# Mutating a minibinder against an Ideonella SIS domain-containing protein

A threonine on an accessible strand of the target, an SIS domain-containing protein from Ideonella, offers its backbone for pairing with a binder strand. Beside it lies a short helix of alanines and acidic residues. All structures and binding changes described here are computed predictions, not experimental observations.

Target sequence: MALLTEPLQFLVPAAHGLSVPVGGFLRAWQAQRVLFDELRGLQVALELTAQRLANCLGAGGKLLWCGQGASVATAQRLAAMLSGVLRPDGRPLAALALSGMGMDVLARQVQALGRPGDAIVMLSAGVAPGPLLEAARAAADGALLVVGLLGPAPEELAADCHLTLQLPEAPPERREEAELFLGHCLCGLIRDQLAGA

Starting 86-residue minibinder: MKYEVKEISDDTKELTIINDGEKLSDREYMRKIIKMIYKAFPGPSLEKSGNNLTVIIPKGKIVSIKPDPNPFEAIEIVYEKKKKRR

Co-folded model of the target and the binder:
């Protein structure tokens, strides 16, 4: 009978959340809520960025999308939302995700495909690796509009950007989720501005 | 060097740094300015336009902006995060 008392006390100590860890889902959920509340501070910068990217498309330029690690998939998704998603009031937009392995590959793609007046969106929810830094420099040197969604240690990438959106401090997976959320919002805002408001 | 501060909302300010001449095109100068901004502000967003660098500053207040004693540093920014009340 002591076991029934001890297991019950262990199972429901009134301070279960105080005497045992919060579960993994609740930790992620709480971290996400905190992060998304902080994203509201990005509204002005996000709307400005959408306007600049819409202006680029309206002038006949194209949007290149670029990331490393998990942001490779995000870049592909966001480019496809613009180029592959038809809206009742819109058309396919000039957007392409860059990808490749190796130190120079992204920068060479920027040099080969980028033209003055185009824009590139650098997705860097993590610390920006060398290939991404070289791509940003190549884009700036090529007279592209350089936009960065930036994670930790942003200074090197930011130096070659014309516009930056700084992701708040958060666990890595939460920053990646916020990057995708902001990217979705950005694509929607770009289309709204082109629809002629 | 000139600057302007504009209130965008209760929690967001816009600081525009206005540079004379060619300094915003100098990558080394821009790196120094950007490092100083990221050191001074939590989570700034930047826009470069012509000779202007605009910093979108969420939350807090600018305490002082003053010349940096190093001749290659344009400014020293002292910033305090604004404490939310209610």
């Amino acid at each position: 009978m002591a076991l029934l008392t001890e297991p019950l006390q262990f199972l429901v100590p009134a301070a279960h959340g105080l005497s045992v860890p919060v579960g993994g889902f609740l930790r992620a959920w709480q971290a996400q809520r905190v992060l998304f509340d902080e994203l509201r501070g990005l509204q002005v910068a996000l709307e400005l960025t959408a306007q600049r990217l819409a202006n680029c498309l309206g002038a006949g330029g194209k949007l290149l999308w670029c990331g490393q690690g998990a942001s490779v998939a995000t870049a592909q998704r966001l480019a496809a939302m613009l180029s592959g998603v038809l809206r009742p009031d819109g058309r396919p937009l000039a957007a392409l995700a860059l990808s490749g392995m190796g130190m120079d590959v992204l920068a060479r793609q920027v040099q080969a495909l980028g033209r003055p007046g185009d824009a590139i969106v650098m997705l860097s929810a993590g610390v920006a690796p060398g290939p991404l830094l070289e791509a940003a420099r190549a884009a700036a040197d090529g007279a592209l509009l350089v936009v960065g969604l930036l994670g930790p240690a942003p200074e090197e990438l930011a130096a070659d950007c014309h516009l930056t959106l700084q992701l708040p401090e958060a666990p890595p997976e939460r920053r990646e989720e916020a990057e995708l959320f902001l990217g979705h919002c950005l694509c929607g805002l770009i289309r709204d501005q082109l629809a002629g408001a | 060097m000139k600057y302007e501060v504009k209130e965008i909302s209760d929690d967001t300010k816009e600081l525009t740094i206005i540079n004379d001449g060619e300094k915003l095109s100098d990558r080394e100068y821009m790196r120094k300015i950007i490092k100083m901004i990221y050191k001074a502000f939590p989570g700034p967003s930047l826009e470069k336009s012509g000779n202007n660098l605009t910093v979108i500053i969420p939350k807090g207040k600018i305490v002082s902006i003053k010349p940096d004693p190093n001749p290659f540093e344009a400014i020293e920014i002292v910033y305090e995060k604004k404490k939310k009340r209610r």

The binder's third strand pairs with the target through L46, opposite that threonine, T164, and K48, opposite H162. Its first helix lays I34 and Y38 against the target's alanine-bearing helix. Each variant is made from, and compared with, the best design so far, called the current lead.

## R27K, P44V and L46H

With R27K, P44V and L46H, the binder is predicted to bind better, and this variant becomes the current lead. H46 keeps leucine's strand pairing, rests against target A158 and T164, and adds hydrogen bonds to T164 and the C161 backbone. In the preceding loop, binder V44 makes a backbone hydrogen bond to target Q166, while K27 in the helix gives up salt bridges to target D141 and D160. The new hydrogen bonds may outweigh that loss, though no mutation is tested alone.

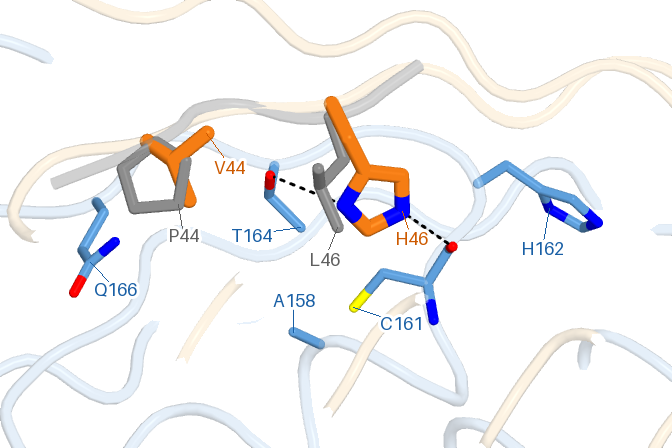
L46H and P44V beside target A158, C161, T164 and Q166, with old side chains gray, new ones orange and target residues blue. Dashes in these pictures mark polar contacts in a single prediction; the description keeps to bonds found in a majority of the models.

## R31H, F41Y and S45A

The variant carrying R31H, F41Y and S45A is predicted to bind worse. Shorter and mostly neutral, H31 hydrogen-bonds to the target's A159 backbone but loses arginine's salt bridges to E156 and D160. Binder A45 trades serine's hydrogen bond to target T164 for contact with L165, and loop position 41 still only grazes the target. The lost polar contacts are a plausible cause.

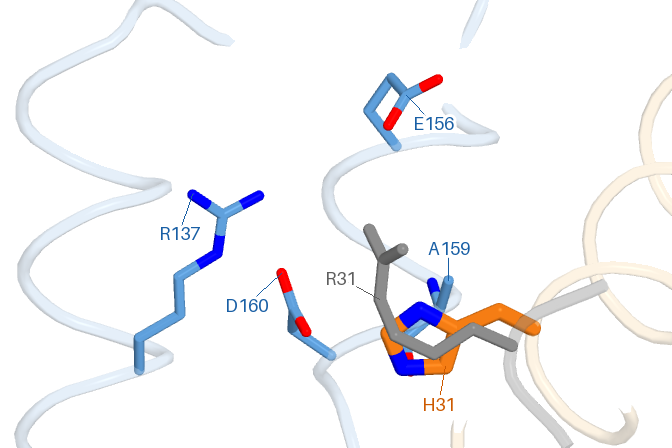
R31H with target R137, E156, A159 and D160.

## S45L, K48N and I56L

Far worse binding is predicted for S45L, K48N and I56L. In the current lead, S45 hydrogen-bonds to the target's T164 backbone, K48 lies against target H162, and I56, on the fourth strand, touches target V44 and A45. Leucine cannot replace serine's hydroxyl, but the variant has no reliable modelled placement, so the cause stays open.

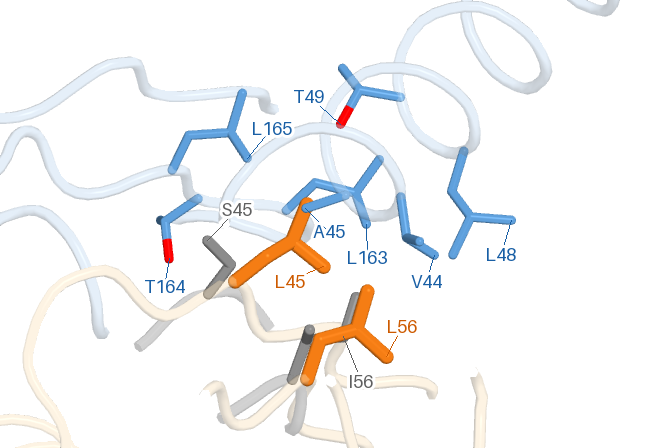
S45L and I56L near target V44, A45, T164 and L165.

## I34Q and K35F

The helix mutations I34Q and K35F give a variant predicted to bind far worse, with no trustworthy model of the complex. Glutamine puts a polar amide where isoleucine covers the methyl groups of target A158 and A159. Phenylalanine removes the charge that pairs with target E156. Either mismatch could be responsible.

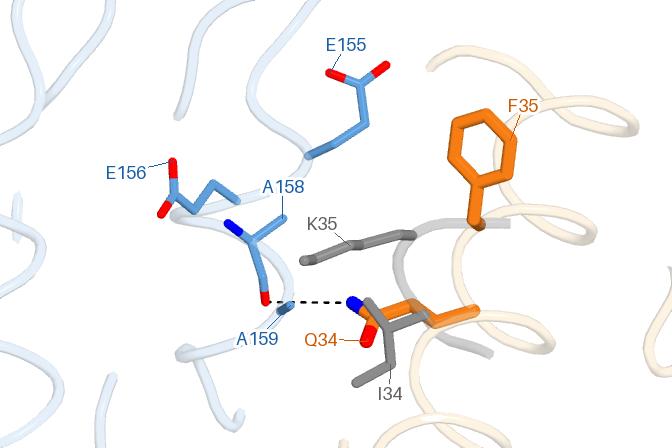
I34Q and K35F with target E155, E156, A158 and A159.

## K27R, I34L and K48M

Combining K27R, I34L and K48M makes predicted binding far worse. Binder R27 regains its salt bridge to target D160, but R31 loses its bridges to D160 and E156, and K35 its bridge to E156. M48 still pairs with the backbone of target H162 without packing against that residue. Since L34 touches the same alanines as isoleucine, the charge network is a reasonable suspect, although leucine's shape could also matter.

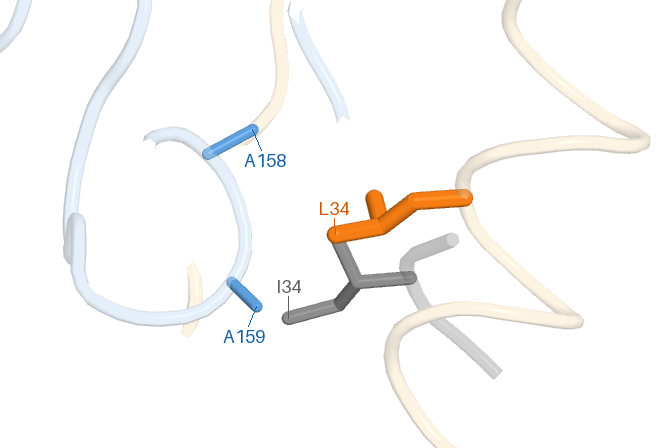
I34L beside target A158 and A159.

## R31N, E47R and K48R

After R31N, E47R and K48R, the design is predicted to bind worse. Neutral N31 touches target A159 but forms no salt bridges. On the binder's strand, R47 still lies against target L48 and L163, yet its reversed charge cannot pair with target R52. R48 keeps lysine's contacts, which suggests that the cost lies at positions 31 and 47.

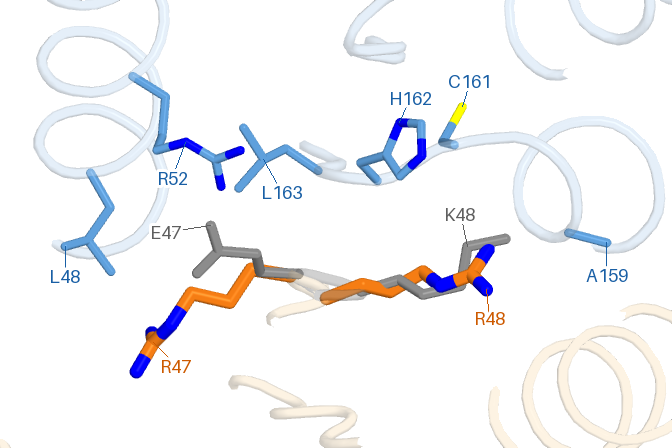
E47R and K48R with target L48, R52, H162 and L163.

## V44Q and H46N

The V44Q and H46N variant is predicted to bind far worse and cannot be placed on the target with confidence. Asparagine can form hydrogen bonds, but may lack the reach and flat ring that let binder H46 span target A158, C161 and T164. The change at loop position 44, whose backbone bonds to target Q166 in the current lead, may also contribute.

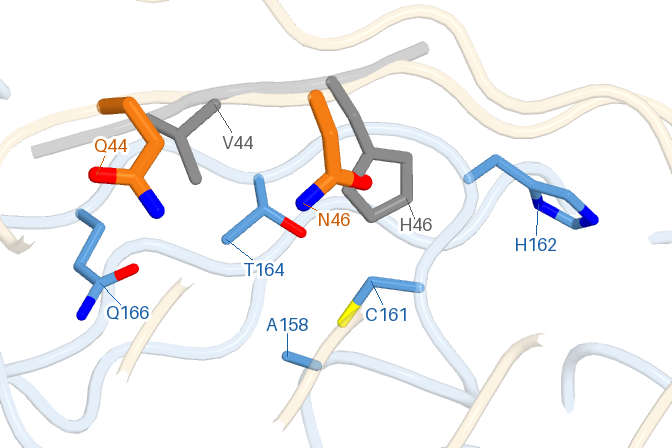
H46N and V44Q near target A158, C161, T164 and Q166.

## Y38R, F41Y and I56T

For Y38R, F41Y and I56T, the prediction is far worse binding, and the bound arrangement is uncertain. Arginine replaces a tyrosine that lies against target P154, E155, A158 and Q166 and hydrogen-bonds to T164. Threonine offers less nonpolar surface to target V44 and A45. Both changes could disturb packing, and the more peripheral F41Y cannot be excluded.

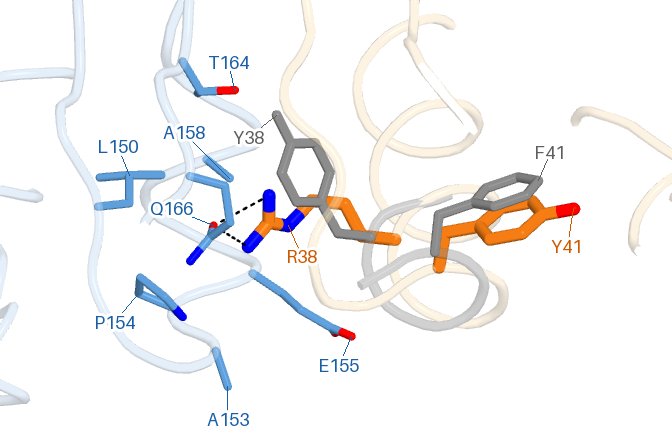
Y38R and F41Y with target P154, E155, A158, T164 and Q166.

## Y38H and K59N

Y38H and K59N yield a variant predicted to bind better, which becomes the current lead. The smaller H38 keeps only the contact with target A158, and binder R31 loses its bridge to E156. Meanwhile, loop position 59, previously without a steady contact, pairs backbone to backbone with target G41. Binder S45 gains a hydrogen bond to the Q166 backbone, and I62 meets target V44. This wider footprint may explain the gain.

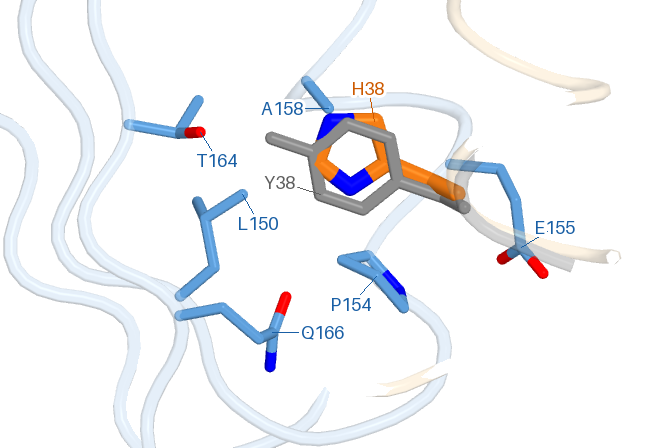
Y38H beside target P154, E155, A158, T164 and Q166.

## V44Y, H46L and G60W

A binder with V44Y, H46L and G60W is predicted to bind far worse, and no dependable complex emerges. Leucine cannot make histidine's side-chain hydrogen bonds to the target. Binder positions 44 and 60, which only brush target Q166 and V44 respectively, receive large rings that may not fit. The starting design also has L46, so that reversal may not be the whole explanation.

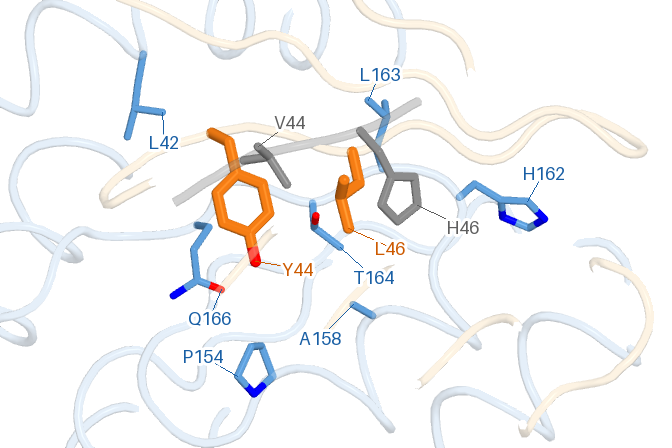
H46L and V44Y with target A158, H162, T164 and Q166.

## S49D, I57F and K61A

Predicted binding is better with S49D, I57F and K61A, and all three pass into the current lead. D49 brings a negative charge to the fringe of target R52, F57 skims target G41 as isoleucine does, and position 61 still has no steady contact. Binder H46 gains packing against target C161, while I56 loses target V44. A more favorable charge near R52 might help, but the contacts do not clearly explain the result.

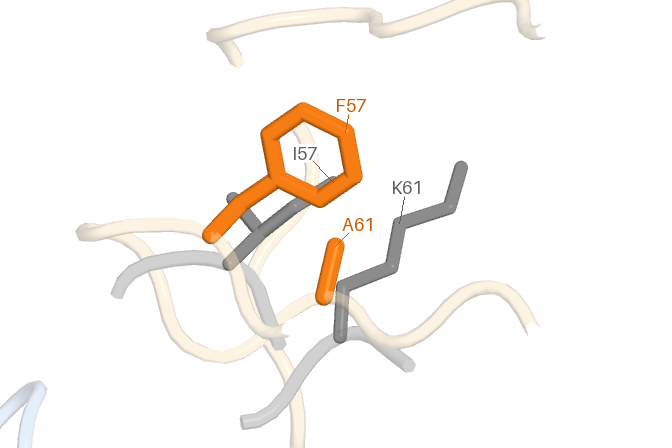
I57F and K61A, with no target residue close enough to be drawn.

## V44T, E47K and K48S

The variant with V44T, E47K and K48S is predicted to bind far worse. K47 retains the packing against target L48 and L163 but loses the salt bridge to R52. S48 keeps only its backbone pairing with target H162, binder S45 loses its bond to T164, and T44 stays marginal. Together with the earlier E47R variant, this suggests that target R52 favors an acidic partner.

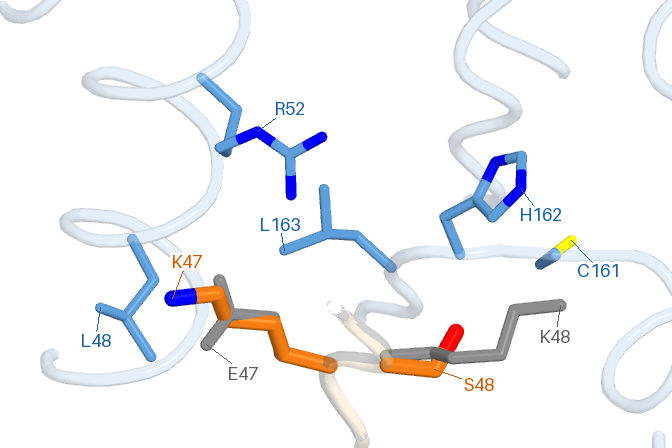
E47K and K48S near target L48, R52, H162 and L163.

## S45V and K48Y

S45V and K48Y lead to worse predicted binding. Valine touches target A45, T164, L165 and Q166, but gives up serine's hydrogen bonds to the T164 and Q166 backbones. Y48 keeps the strand pairing while losing the packing against target H162 and the backbone bond to R52. The added nonpolar contact apparently fails to repay these losses.

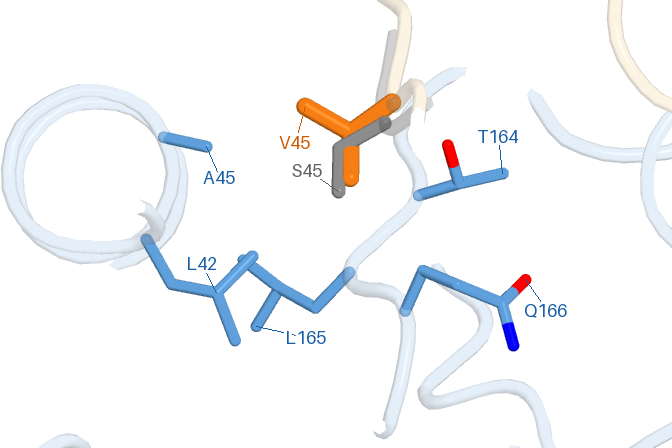
S45V with target A45, T164, L165 and Q166.

## R31M, K39E and H46W

With R31M, K39E and H46W, the design is predicted to bind far worse. M31 cannot form the salt bridge to target D160, and E39 loses lysine's contact with target E155, perhaps through repulsion. W46 keeps its bonds to target T164 but no longer engages A158 or C161. A less positive helix and an oversized ring may both contribute.

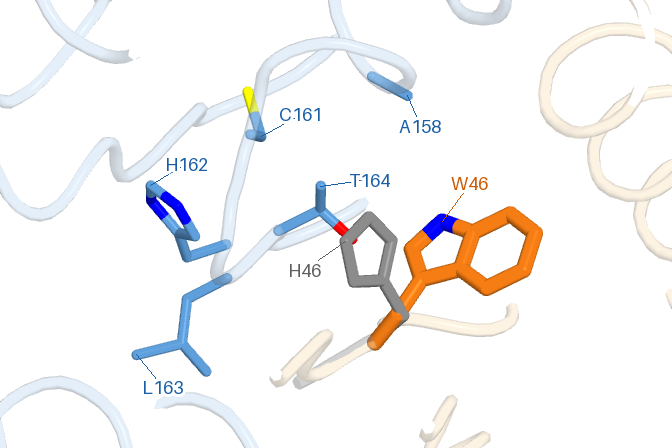
H46W beside target A158, C161 and T164.

## G43N, K48V and K66E

The G43N, K48V and K66E variant is predicted to bind about as well as the current lead, which stays in place. V48 preserves lysine's backbone bonds to target R52 and H162 and its packing against H162, suggesting that this position needs no positive charge. In the binder's loops, N43 only grazes target Q166 and E169, and E66 makes no steady contact.

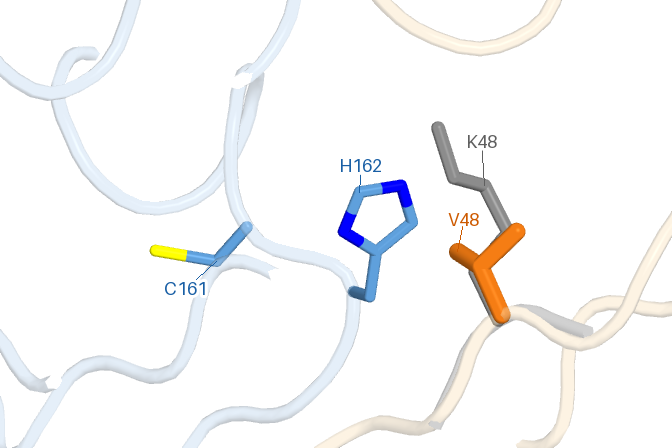
K48V with target C161 and H162.

## R27K, Y38H, P44V, L46H, S49D, I57F, K59N and K61A together

The best design overall carries these eight mutations and is predicted to bind far better than the start, with a confidently modelled interface.

Final sequence: MKYEVKEISDDTKELTIINDGEKLSDKEYMRKIIKMIHKAFPGVSHEKDGNNLTVIFPNGAIVSIKPDPNPFEAIEIVYEKKKKRR

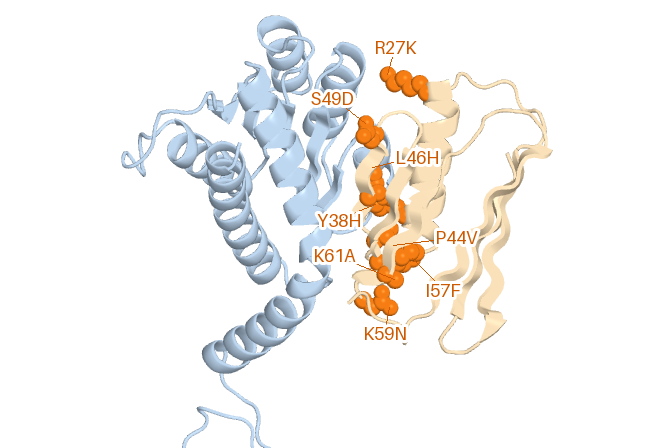
The whole final complex, with the target pale blue, the binder pale orange and side chains that differ from the start as orange spheres.

The predictions favor a binder strand paired with target H162 to T164. Along it, they prefer a small hydrogen-bonding serine at 45, a histidine at 46 that both packs and hydrogen-bonds, and an acid at 47 facing target R52. Position 48 accepts lysine or valine, both of which lie against target H162.

On the binder's helix, they favor positive side chains at 27, 31, 35 and 39, facing target D141, D160, E156 and E155 respectively, with isoleucine at 34 and a compact ring at 38 over target A158. Nonpolar residues at 56 and 62 extend the interface to target A45 and V44.

Because every variant combines mutations, these preferences are inferences. The changes to avoid appear to be reversing the charge at 47, removing arginine at 31 or the hydroxyl at 45, making 34 polar, and replacing histidine at 46.